User: The target is a macro domain-containing protein.

Target sequence: MIHIVQGDLLKSDCTVIAHQCNCFSTMGAGIAKQIKNMYPQAYEADKSFPYSPEVRLGKLSYAYIPEKPIIIFNLYGQYDYGRSGVKTNYRALYSAMDSMFCILDEYPVPFPIKIGMPYGIGCGLAGGDWNIVYKMIEKLSVKYNRDVYLYKLK

Starting binder: MENVAVFMMQSKDKKKRIFFVFVVTDETREKLKEFVETGGFDEKIDETLKRLGLKREDFGDPIFFVFPKKYLKEFKERYEALVESIEDIV

Folding the sequences together gives this model.
Amino acid sequence: MIHIVQGDLLKSDCTVIAHQCNCFSTMGAGIAKQIKNMYPQAYEADKSFPYSPEVRLGKLSYAYIPEKPIIIFNLYGQYDYGRSGVKTNYRALYSAMDSMFCILDEYPVPFPIKIGMPYGIGCGLAGGDWNIVYKMIEKLSVKYNRDVYLYKLK
Amino acid sequence: MENVAVFMMQSKDKKKRIFFVFVVTDETREKLKEFVETGGFDEKIDETLKRLGLKREDFGDPIFFVFPKKYLKEFKERYEALVESIEDIV
């Protein structure tokens, strides 16, 4: 089930956070920059993922921080970066999210899972259509029987 | 904090797990990239599976994540995983 929450994702009680990344390891804008500053291990995973930008598209990398606990998924739903045109590749974003749910089901963790994403993921600077992305998240939430919390500022 | 990069592979029947592990530094990051790009990691997978009497077709693709090194023993035990270091190859 999808839950829309007013608040800051990065101040939430989520134990799993996912965000859309470009394939060039910048994490230089939007929530990706905030995640890089707060959870440098997520940027470390992004930098260390040893595949070319073309191969990254549709995949993910993640940082697992047991002491918090938190898992931060870098979802490679867009190839390049910038503020013009549509950068979001819907098939790639769907594939990356599907992989995330698969990992969470196949590799149990010793803490309750609460999955958070930014409301409008893939749709701000990357230019995606929220109607499309929301339906993808809803489909995956049903497919894996997982609650997803979408955090909206304002 | 010192981190490791992990390529985690699981058999399709979910009974076997292999972690390919290396310590992440500015220096080793570039070596890992080269190792993967030249096909060296694919060869390491094949060699490891052959040594264990296992088939590549029985395993899914590697999953990549970063994890604090100090938790590696606990993680290995929780998932009953074989740990293969790739530091001496990269």
């Amino acid at each position: 089930m999808i839950h829309i929450v007013q608040g800051d994702l990065l101040k939430s009680d989520c134990t799993v956070i996912a965000h859309q990344c470009n394939c060039f390891s910048t994490m230089g804008a939007g929530i990706a920059k905030q995640i890089k500053n707060m959870y440098p291990q997520a940027y470390e995973a992004d930098k260390s993922f040893p595949y070319s930008p073309e191969v990254r598209l549709g995949k993910l990398s993640y940082a697992y921080i047991p002491e918090k606990p938190i898992i931060i998924f870098n979802l490679y739903g867009q190839y390049d970066y910038g503020r013009s045109g549509v950068k979001t590749n819907y098939r790639a974003l769907y594939s990356a999210m599907d992989s995330m749910f698969c990992i969470l089901d196949e590799y149990p963790v010793p803490f309750p899972i609460k999955i958070g994403m930014p409301y409008g993921i893939g749709c701000g600077l990357a230019g995606g259509d929220w109607n499309i992305v929301y339906k993808m998240i809803e489909k995956l939430s049903v497919k894996y029987n997982r609650d997803v919390y979408l955090y909206k500022l304002k | 904090m010192e981190n490791v990069a992990v390529f985690m592979m699981q058999s399709k029947d979910k009974k076997k797990r292999i972690f390919f592990v290396f310590v992440v530094t500015d220096e080793t990051r570039e070596k890992l990239k080269e190792f993967v790009e030249t096909g060296g990691f694919d060869e390491k997978i094949d060699e490891t599976l052959k040594r264990l009497g296992l088939k590549r077709e029985d395993f899914g693709d590697p999953i990549f994540f970063v994890f604090p090194k100090k938790y590696l023993k606990e993680f290995k035990e929780r998932y009953e995983a074989l740990v293969e270091s790739i530091e001496d190859i990269v």

Structures and outcomes alike are computational, so every verdict comes from a prediction, not an assay.

The first round is Lys33Gln + Phe65Asp. The binder's Lys33 grazes target Pro50, and its Phe65 rests on target Tyr62. Would this weaken or strengthen predicted binding?

Reply: It weakens it greatly, so the starting design remains the incumbent. Gln33 meets target Pro50 and Tyr51, and Asp65 stays against Tyr62. A carboxylate probably suits that aromatic neighbor poorly, though either replacement could be responsible.

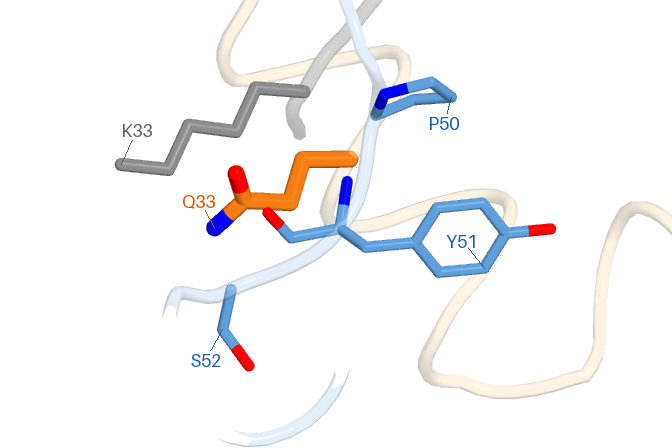
Lys33Gln beside target Pro50, Tyr51 and Ser52, with the old side chain gray, the new one orange and target residues blue. Dashes in these pictures mark polar contacts in a single prediction; the text goes by what most predictions agree on, which may be fewer bonds.

User: Met8 lies against target Tyr107, and Phe65 against Tyr62. Claim: Met8Leu + Phe65Met improves predicted binding. Agree or disagree?

Reply: Disagree; it is predicted to bind worse and is dropped. Leu8 keeps target Tyr107, while Met65 reaches both Tyr62 and Tyr64. These contacts don't explain the decline.

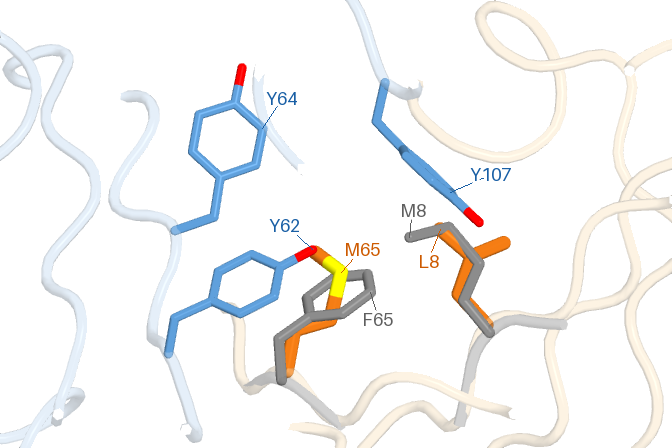
Phe65Met and Met8Leu with target Tyr62, Tyr64 and Tyr107.

User: Lys33 skims target Pro50, and Phe65 touches Tyr62. True or false: Lys33Leu + Phe65Tyr would cost predicted binding.

Reply: True, and the incumbent stays. Leu33 settles on target Pro50 and Tyr51, and Tyr65 remains on Tyr62. The added hydroxyl may be awkward to accommodate, but the cause is unclear.

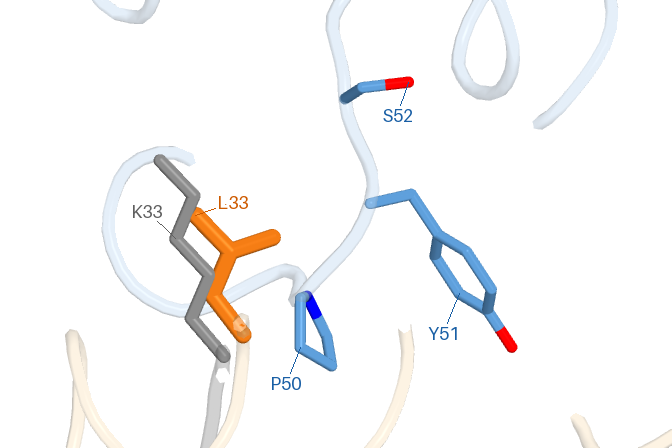
Lys33Leu near target Pro50, Tyr51 and Ser52.

User: Arg29 forms a salt bridge with target Glu44, hydrogen-bonds to Ser48 and lies along Lys47. Phe64 nestles among target Ala45, Ser48, Phe49 and Pro50. Would Arg29Thr + Phe64Leu make modelled binding worse or better?

Reply: Far worse, so it is discarded. The binder has no reliable predicted placement, leaving no new contacts to describe. Threonine lacks arginine's reach and charge, and leucine is smaller than phenylalanine, so two anchors may be weakened together.

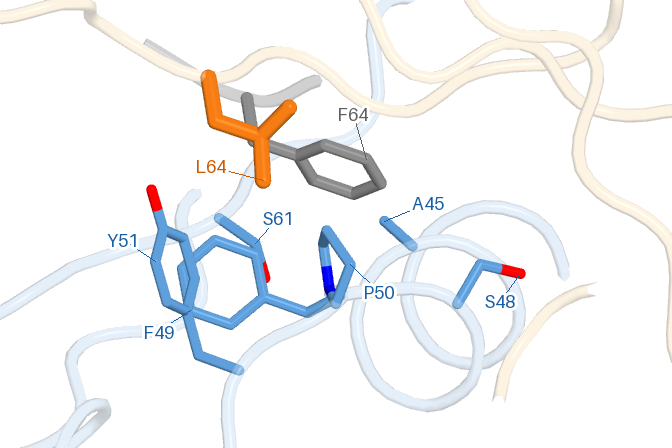
Phe64Leu with target Ala45, Ser48, Phe49 and Pro50.

User: Lys33 has only its light touch on target Pro50, and Glu87 has no stable target contact. Claim: Lys33Arg + Glu87Asp beats the incumbent. Agree?

Reply: Agree; it is predicted to bind better and becomes the incumbent. Arg33 hydrogen-bonds to the backbone of target Lys47, despite approaching the like-charged Arg56. Binder Tyr79 also gains a bond to the Tyr107 backbone. Asp87 makes no lasting contact, so arginine's longer reach is the likelier cause, though it isn't tested alone.

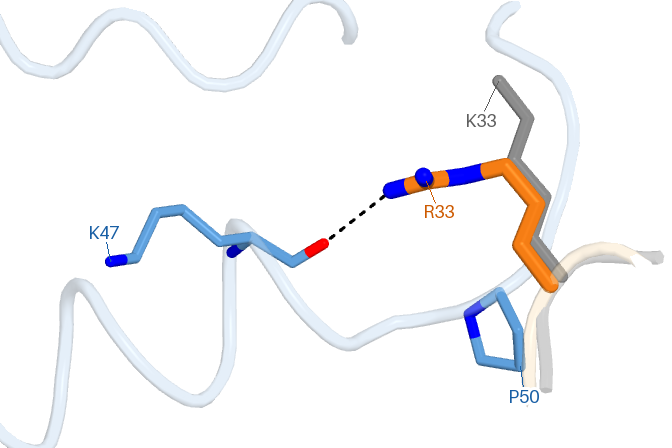
Lys33Arg beside target Lys47 and Pro50.

User: Met8 touches target Tyr107, and Arg29 holds Glu44 and Ser48. Phe64 fills the target's Ala45–Pro50 patch and pairs its backbone with Tyr62. True or false: Met8Pro + Arg29Lys + Phe64Gly sacrifices predicted binding.

Reply: True, a great deal, and it is set aside. Pro8 still touches target Tyr107. Lys29 keeps the Glu44 salt bridge but loses Ser48, and Gly64 only brushes the surface. Removing the ring probably leaves a gap, and both proline and glycine tend to destabilize strands like the ones they enter here.

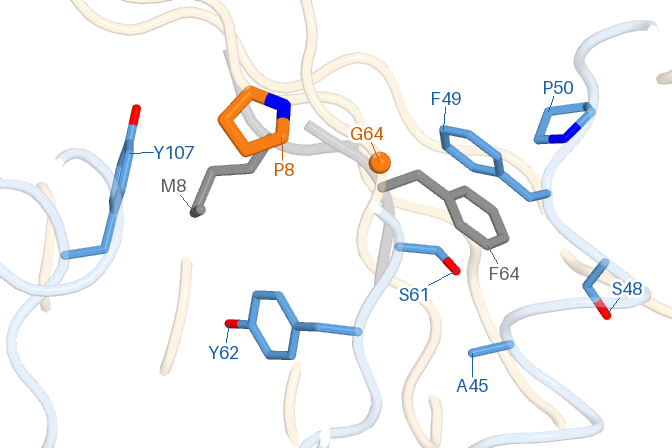
Phe64Gly and Met8Pro with target Ala45, Phe49, Pro50, Tyr62 and Tyr107.

User: Arg29 engages target Glu44, Lys47 and Ser48, while Phe67 lies on Tyr64 and Pro66. Would Arg29Lys + Phe67Arg hurt or help in the prediction?

Reply: It hurts severely, and the incumbent stands. No dependable bound arrangement emerges. Lysine offers fewer hydrogen bonds than arginine, and Arg67 brings a charge to a largely nonpolar patch; either might matter.

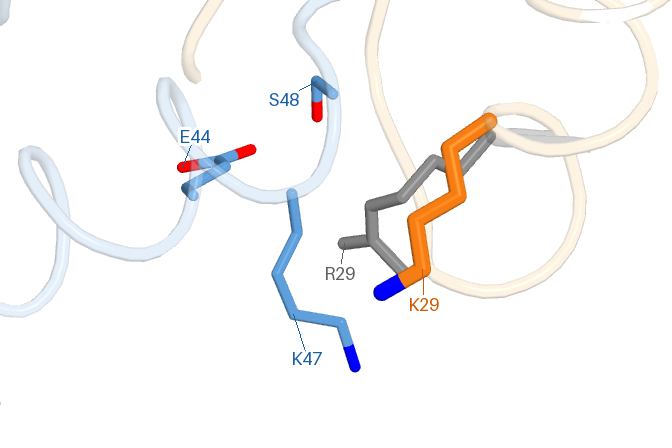
Arg29Lys with target Glu44, Lys47 and Ser48.

User: Val24 grazes target Glu44 and Ser48, Leu32 rests on Pro50, and Phe64 occupies the Ala45–Pro50 patch. Claim: Val24Asn + Leu32Ile + Phe64Leu is a better binder. Agree?

Reply: Disagree; predicted binding is much worse, so none is kept. Asn24 hydrogen-bonds to target Ser48 and Ile32 retains Pro50, but Leu64 touches only Phe49 and loses the backbone bond to Tyr62. Leucine seems too small for the patch, although its companions may contribute.

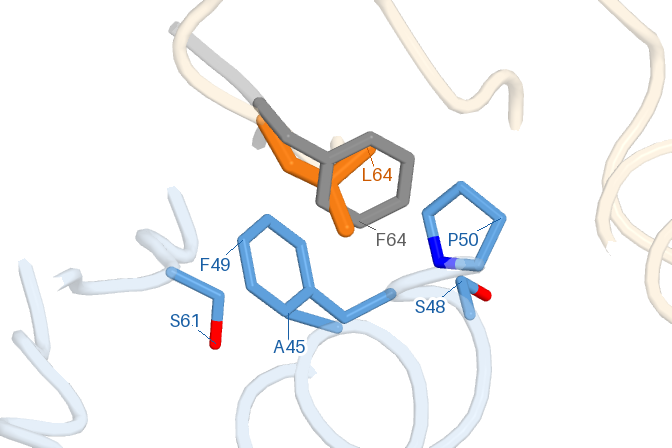
Phe64Leu with target Ala45, Ser48, Phe49, Pro50 and Ser61.

User: Phe65 contacts target Tyr62, Phe67 covers Tyr64 and Pro66, and Tyr79 bonds to the backbone of Tyr107 and Pro108. True or false: Phe65Ser + Phe67Tyr + Tyr79Ser lowers predicted binding.

Reply: True, sharply, and the incumbent holds. Ser65 stays by target Tyr62, Tyr67 keeps Tyr64 but loses Pro66, and Ser79 has no consistent partner. Trading two rings for serines probably removes too much packing surface.

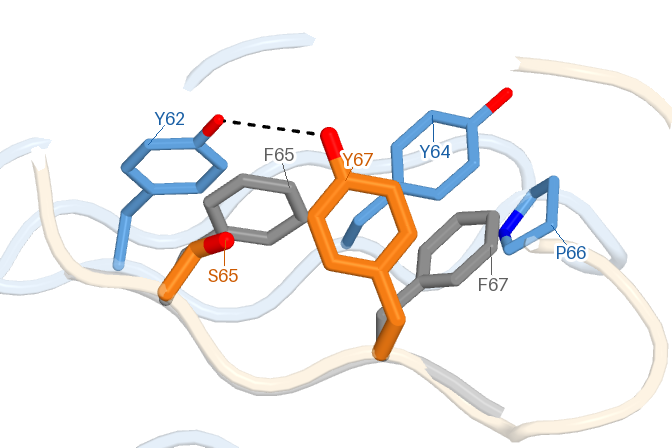
Phe67Tyr and Phe65Ser with target Tyr62, Tyr64 and Pro66.

User: Ile63 touches target Ile103, Phe65 touches Tyr62, and Phe67 touches Tyr64 and Pro66. Would Ile63Asn + Phe65Met + Phe67Val leave computed binding worse or better?

Reply: Better, and all three enter the incumbent. Asn63 and Val67 keep those partners, while Met65 adds target Tyr64. Elsewhere, binder Arg17 bonds to the target's Glu106 backbone, Phe19 meets Tyr107, and Asp26 pairs with Lys47. Slimmer side chains may let this strand settle more comfortably. Phe65Met also appears in a predicted loss, so it can't be credited alone.

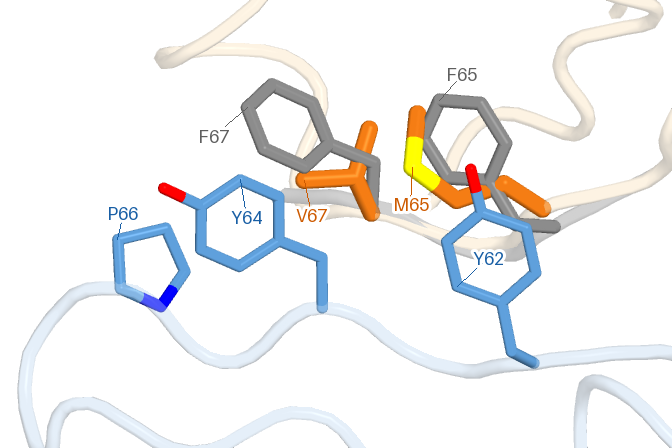
Phe67Val and Phe65Met against target Tyr62, Tyr64 and Pro66.

User: Val24 skims target Glu44 and Ser48, and Asn63 sits against Ile103. Claim: Val24His + Asn63Leu improves on the incumbent. Agree?

Reply: Disagree; it is expected to bind worse and is dropped. His24 presses on target Glu44 and bonds to Ser48, while Leu63 keeps Ile103. However, two salt bridges disappear: binder Arg29 to target Glu44, and binder Asp26 to target Lys47. The histidine ring may crowd that network.

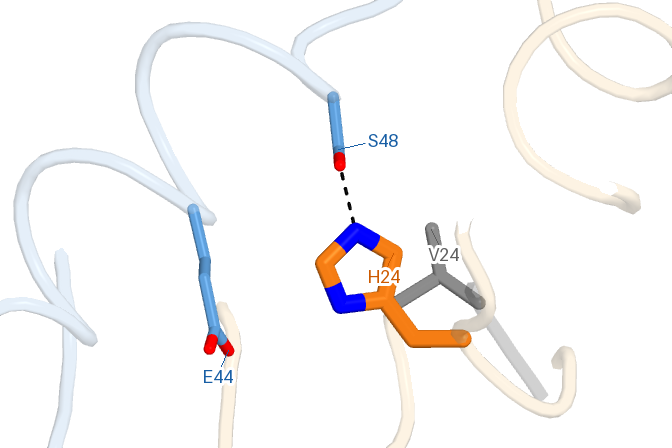
Val24His beside target Glu44 and Ser48.

User: Met65 spans target Tyr62 and Tyr64, and Pro68 just brushes Tyr64 and Pro66. True or false: Met65Gln + Pro68Lys costs predicted binding.

Reply: False; it is about level, so the incumbent stays. Gln65 gives up target Tyr64 but hydrogen-bonds to Tyr62 while resting against it, perhaps an even trade. Lys68 hardly reaches target Gln41.

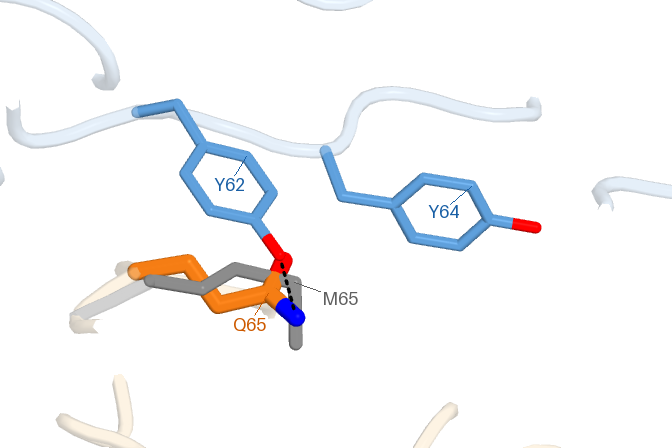
Met65Gln with target Tyr62 and Tyr64.

User: Gln10 grazes target Glu106 and Tyr107. Val66 touches Glu44 and Ala45, pairing its backbone with Tyr62 and Tyr64. Tyr79 bonds to the target backbone at Tyr107 and Pro108. Would Gln10Met + Val66Met + Tyr79Leu worsen or improve predicted binding?

Reply: Neither appreciably, and it isn't adopted. Met10 packs against target Glu106 and Tyr107, with a backbone bond to the latter. Met66 swaps Glu44 for Ser48 and preserves the strand pairing. Leu79 keeps its packing but loses the hydrogen bonds. Gains and losses may cancel.

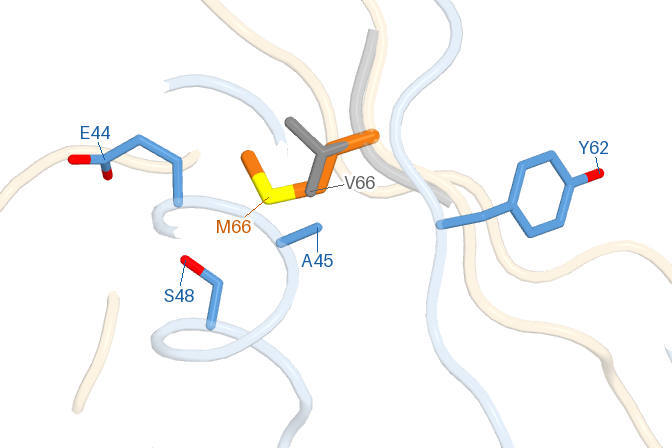
Val66Met with target Glu44, Ala45, Ser48 and Tyr62.

User: Gln10 makes only glancing contact with target Glu106 and Tyr107, as does Val24 with Glu44 and Ser48. Claim: Gln10Leu + Val24Ile binds better. Agree?

Reply: Agree, the prediction improves, and this becomes the incumbent. Leu10 settles against target Glu106, and Ile24 against Glu44 and Ser48. Binder Lys70 gains a salt bridge to target Glu67, while Asp26 loses its bridge to Lys47. Isoleucine's extra carbon plausibly fills space without displacing Arg29, though Leu10 may share the credit.

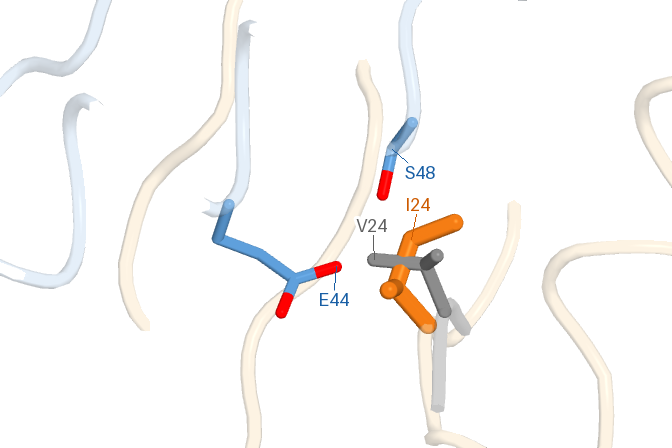
Val24Ile against target Glu44 and Ser48.

User: Arg33 now only brushes target Pro50, Phe64 fills the Ala45–Pro50 patch, and Met65 lies across Tyr62 and Tyr64. True or false: Arg33Phe + Phe64Val + Met65Tyr forfeits predicted binding.

Reply: True, heavily, and it is rejected. The modelled binder shifts to another site, with Phe33 on target Lys135, Val64 backbone-bonded to Tyr90, and Tyr65 against Lys87, Thr88 and Asn89. Losing the Phe64 ring may undermine the original fit, but all three replacements are suspects.

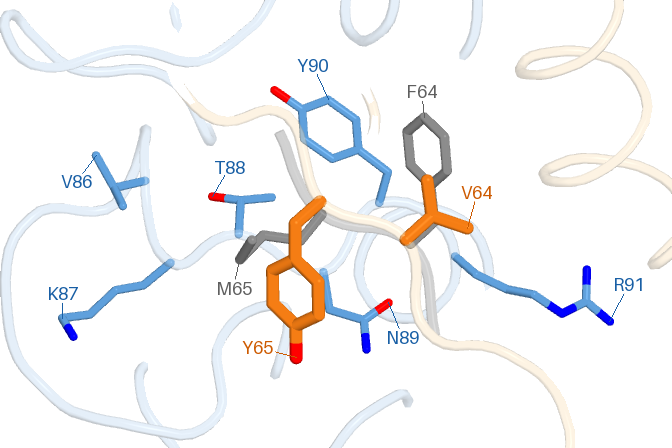
Phe64Val and Met65Tyr near target Lys87, Thr88, Asn89 and Tyr90, with the old binder laid onto the new pose.

User: Arg17 bonds to the backbone of target Glu106 and leans on Tyr107. Arg29 holds Glu44 and Ser48 alongside Lys47. Would Arg17Phe + Arg29Gln make predicted binding worse or better?

Reply: Far worse, so the incumbent survives. Phe17 retains only target Tyr107, and Gln29 only Lys47. Losing a salt bridge and hydrogen bonds in two separate regions is the likely cause.

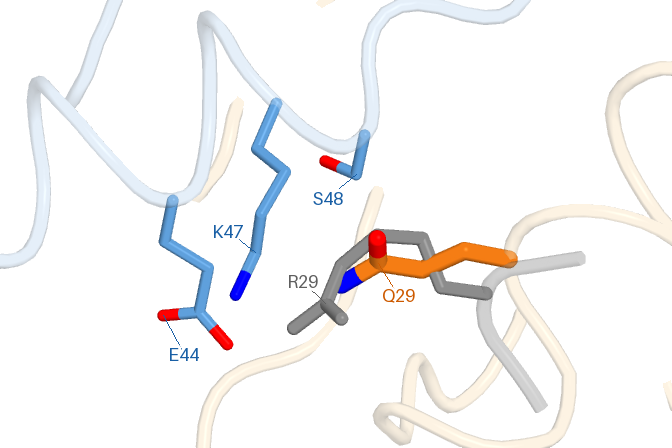
Arg29Gln with target Glu44, Lys47 and Ser48.

User: Which design comes out best overall?

Reply: The one carrying Gln10Leu + Val24Ile + Lys33Arg + Ile63Asn + Phe65Met + Phe67Val + Glu87Asp. It is predicted to bind far better than the start, with a confidently modelled interface.

Final binder: MENVAVFMMLSKDKKKRIFFVFVITDETREKLREFVETGGFDEKIDETLKRLGLKREDFGDPNFMVVPKKYLKEFKERYEALVESIDDIV

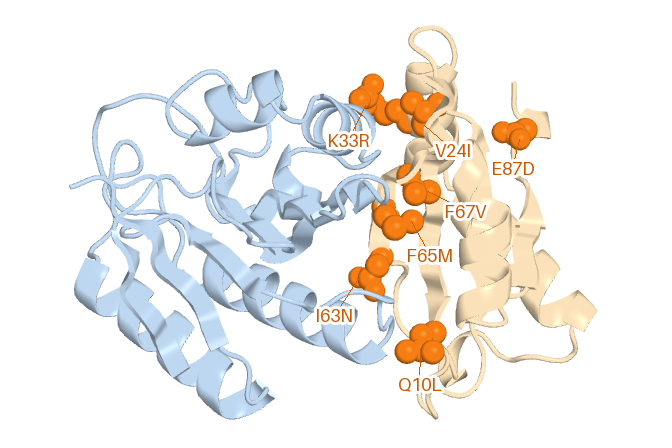
The whole final complex, with the target pale blue, the binder pale orange and side chains that differ from the start shown as orange spheres.

User: What does this target want from a binder?

Reply: The predictions favor a strand whose backbone, at binder positions 64 and 66, pairs with target Tyr62 and Tyr64. They favor phenylalanine at 64 to fill the Ala45–Pro50 patch, and arginine at 29 to engage both Glu44 and Ser48. Every variant replacing either has much worse predicted binding, though always alongside other replacements.

Around those anchors, they favor moderately sized side chains: isoleucine at binder position 24, and Asn63, Met65 and Val67 as a set facing target Ile103, Tyr62, Tyr64 and Pro66. Glutamine appears tolerable at 65. The target's Glu106–Pro108 loop is served by packing from binder Met8, Leu10 and Phe19, and by hydrogen bonds from Arg17 and Tyr79. Arginine is the preferred choice at 33, although its backbone bond doesn't persist.

The predictions argue against shrinking binder position 64, replacing Arg29 even with lysine, crowding it with a ring at 24, or placing charges at 65 and 67 against the target's tyrosines.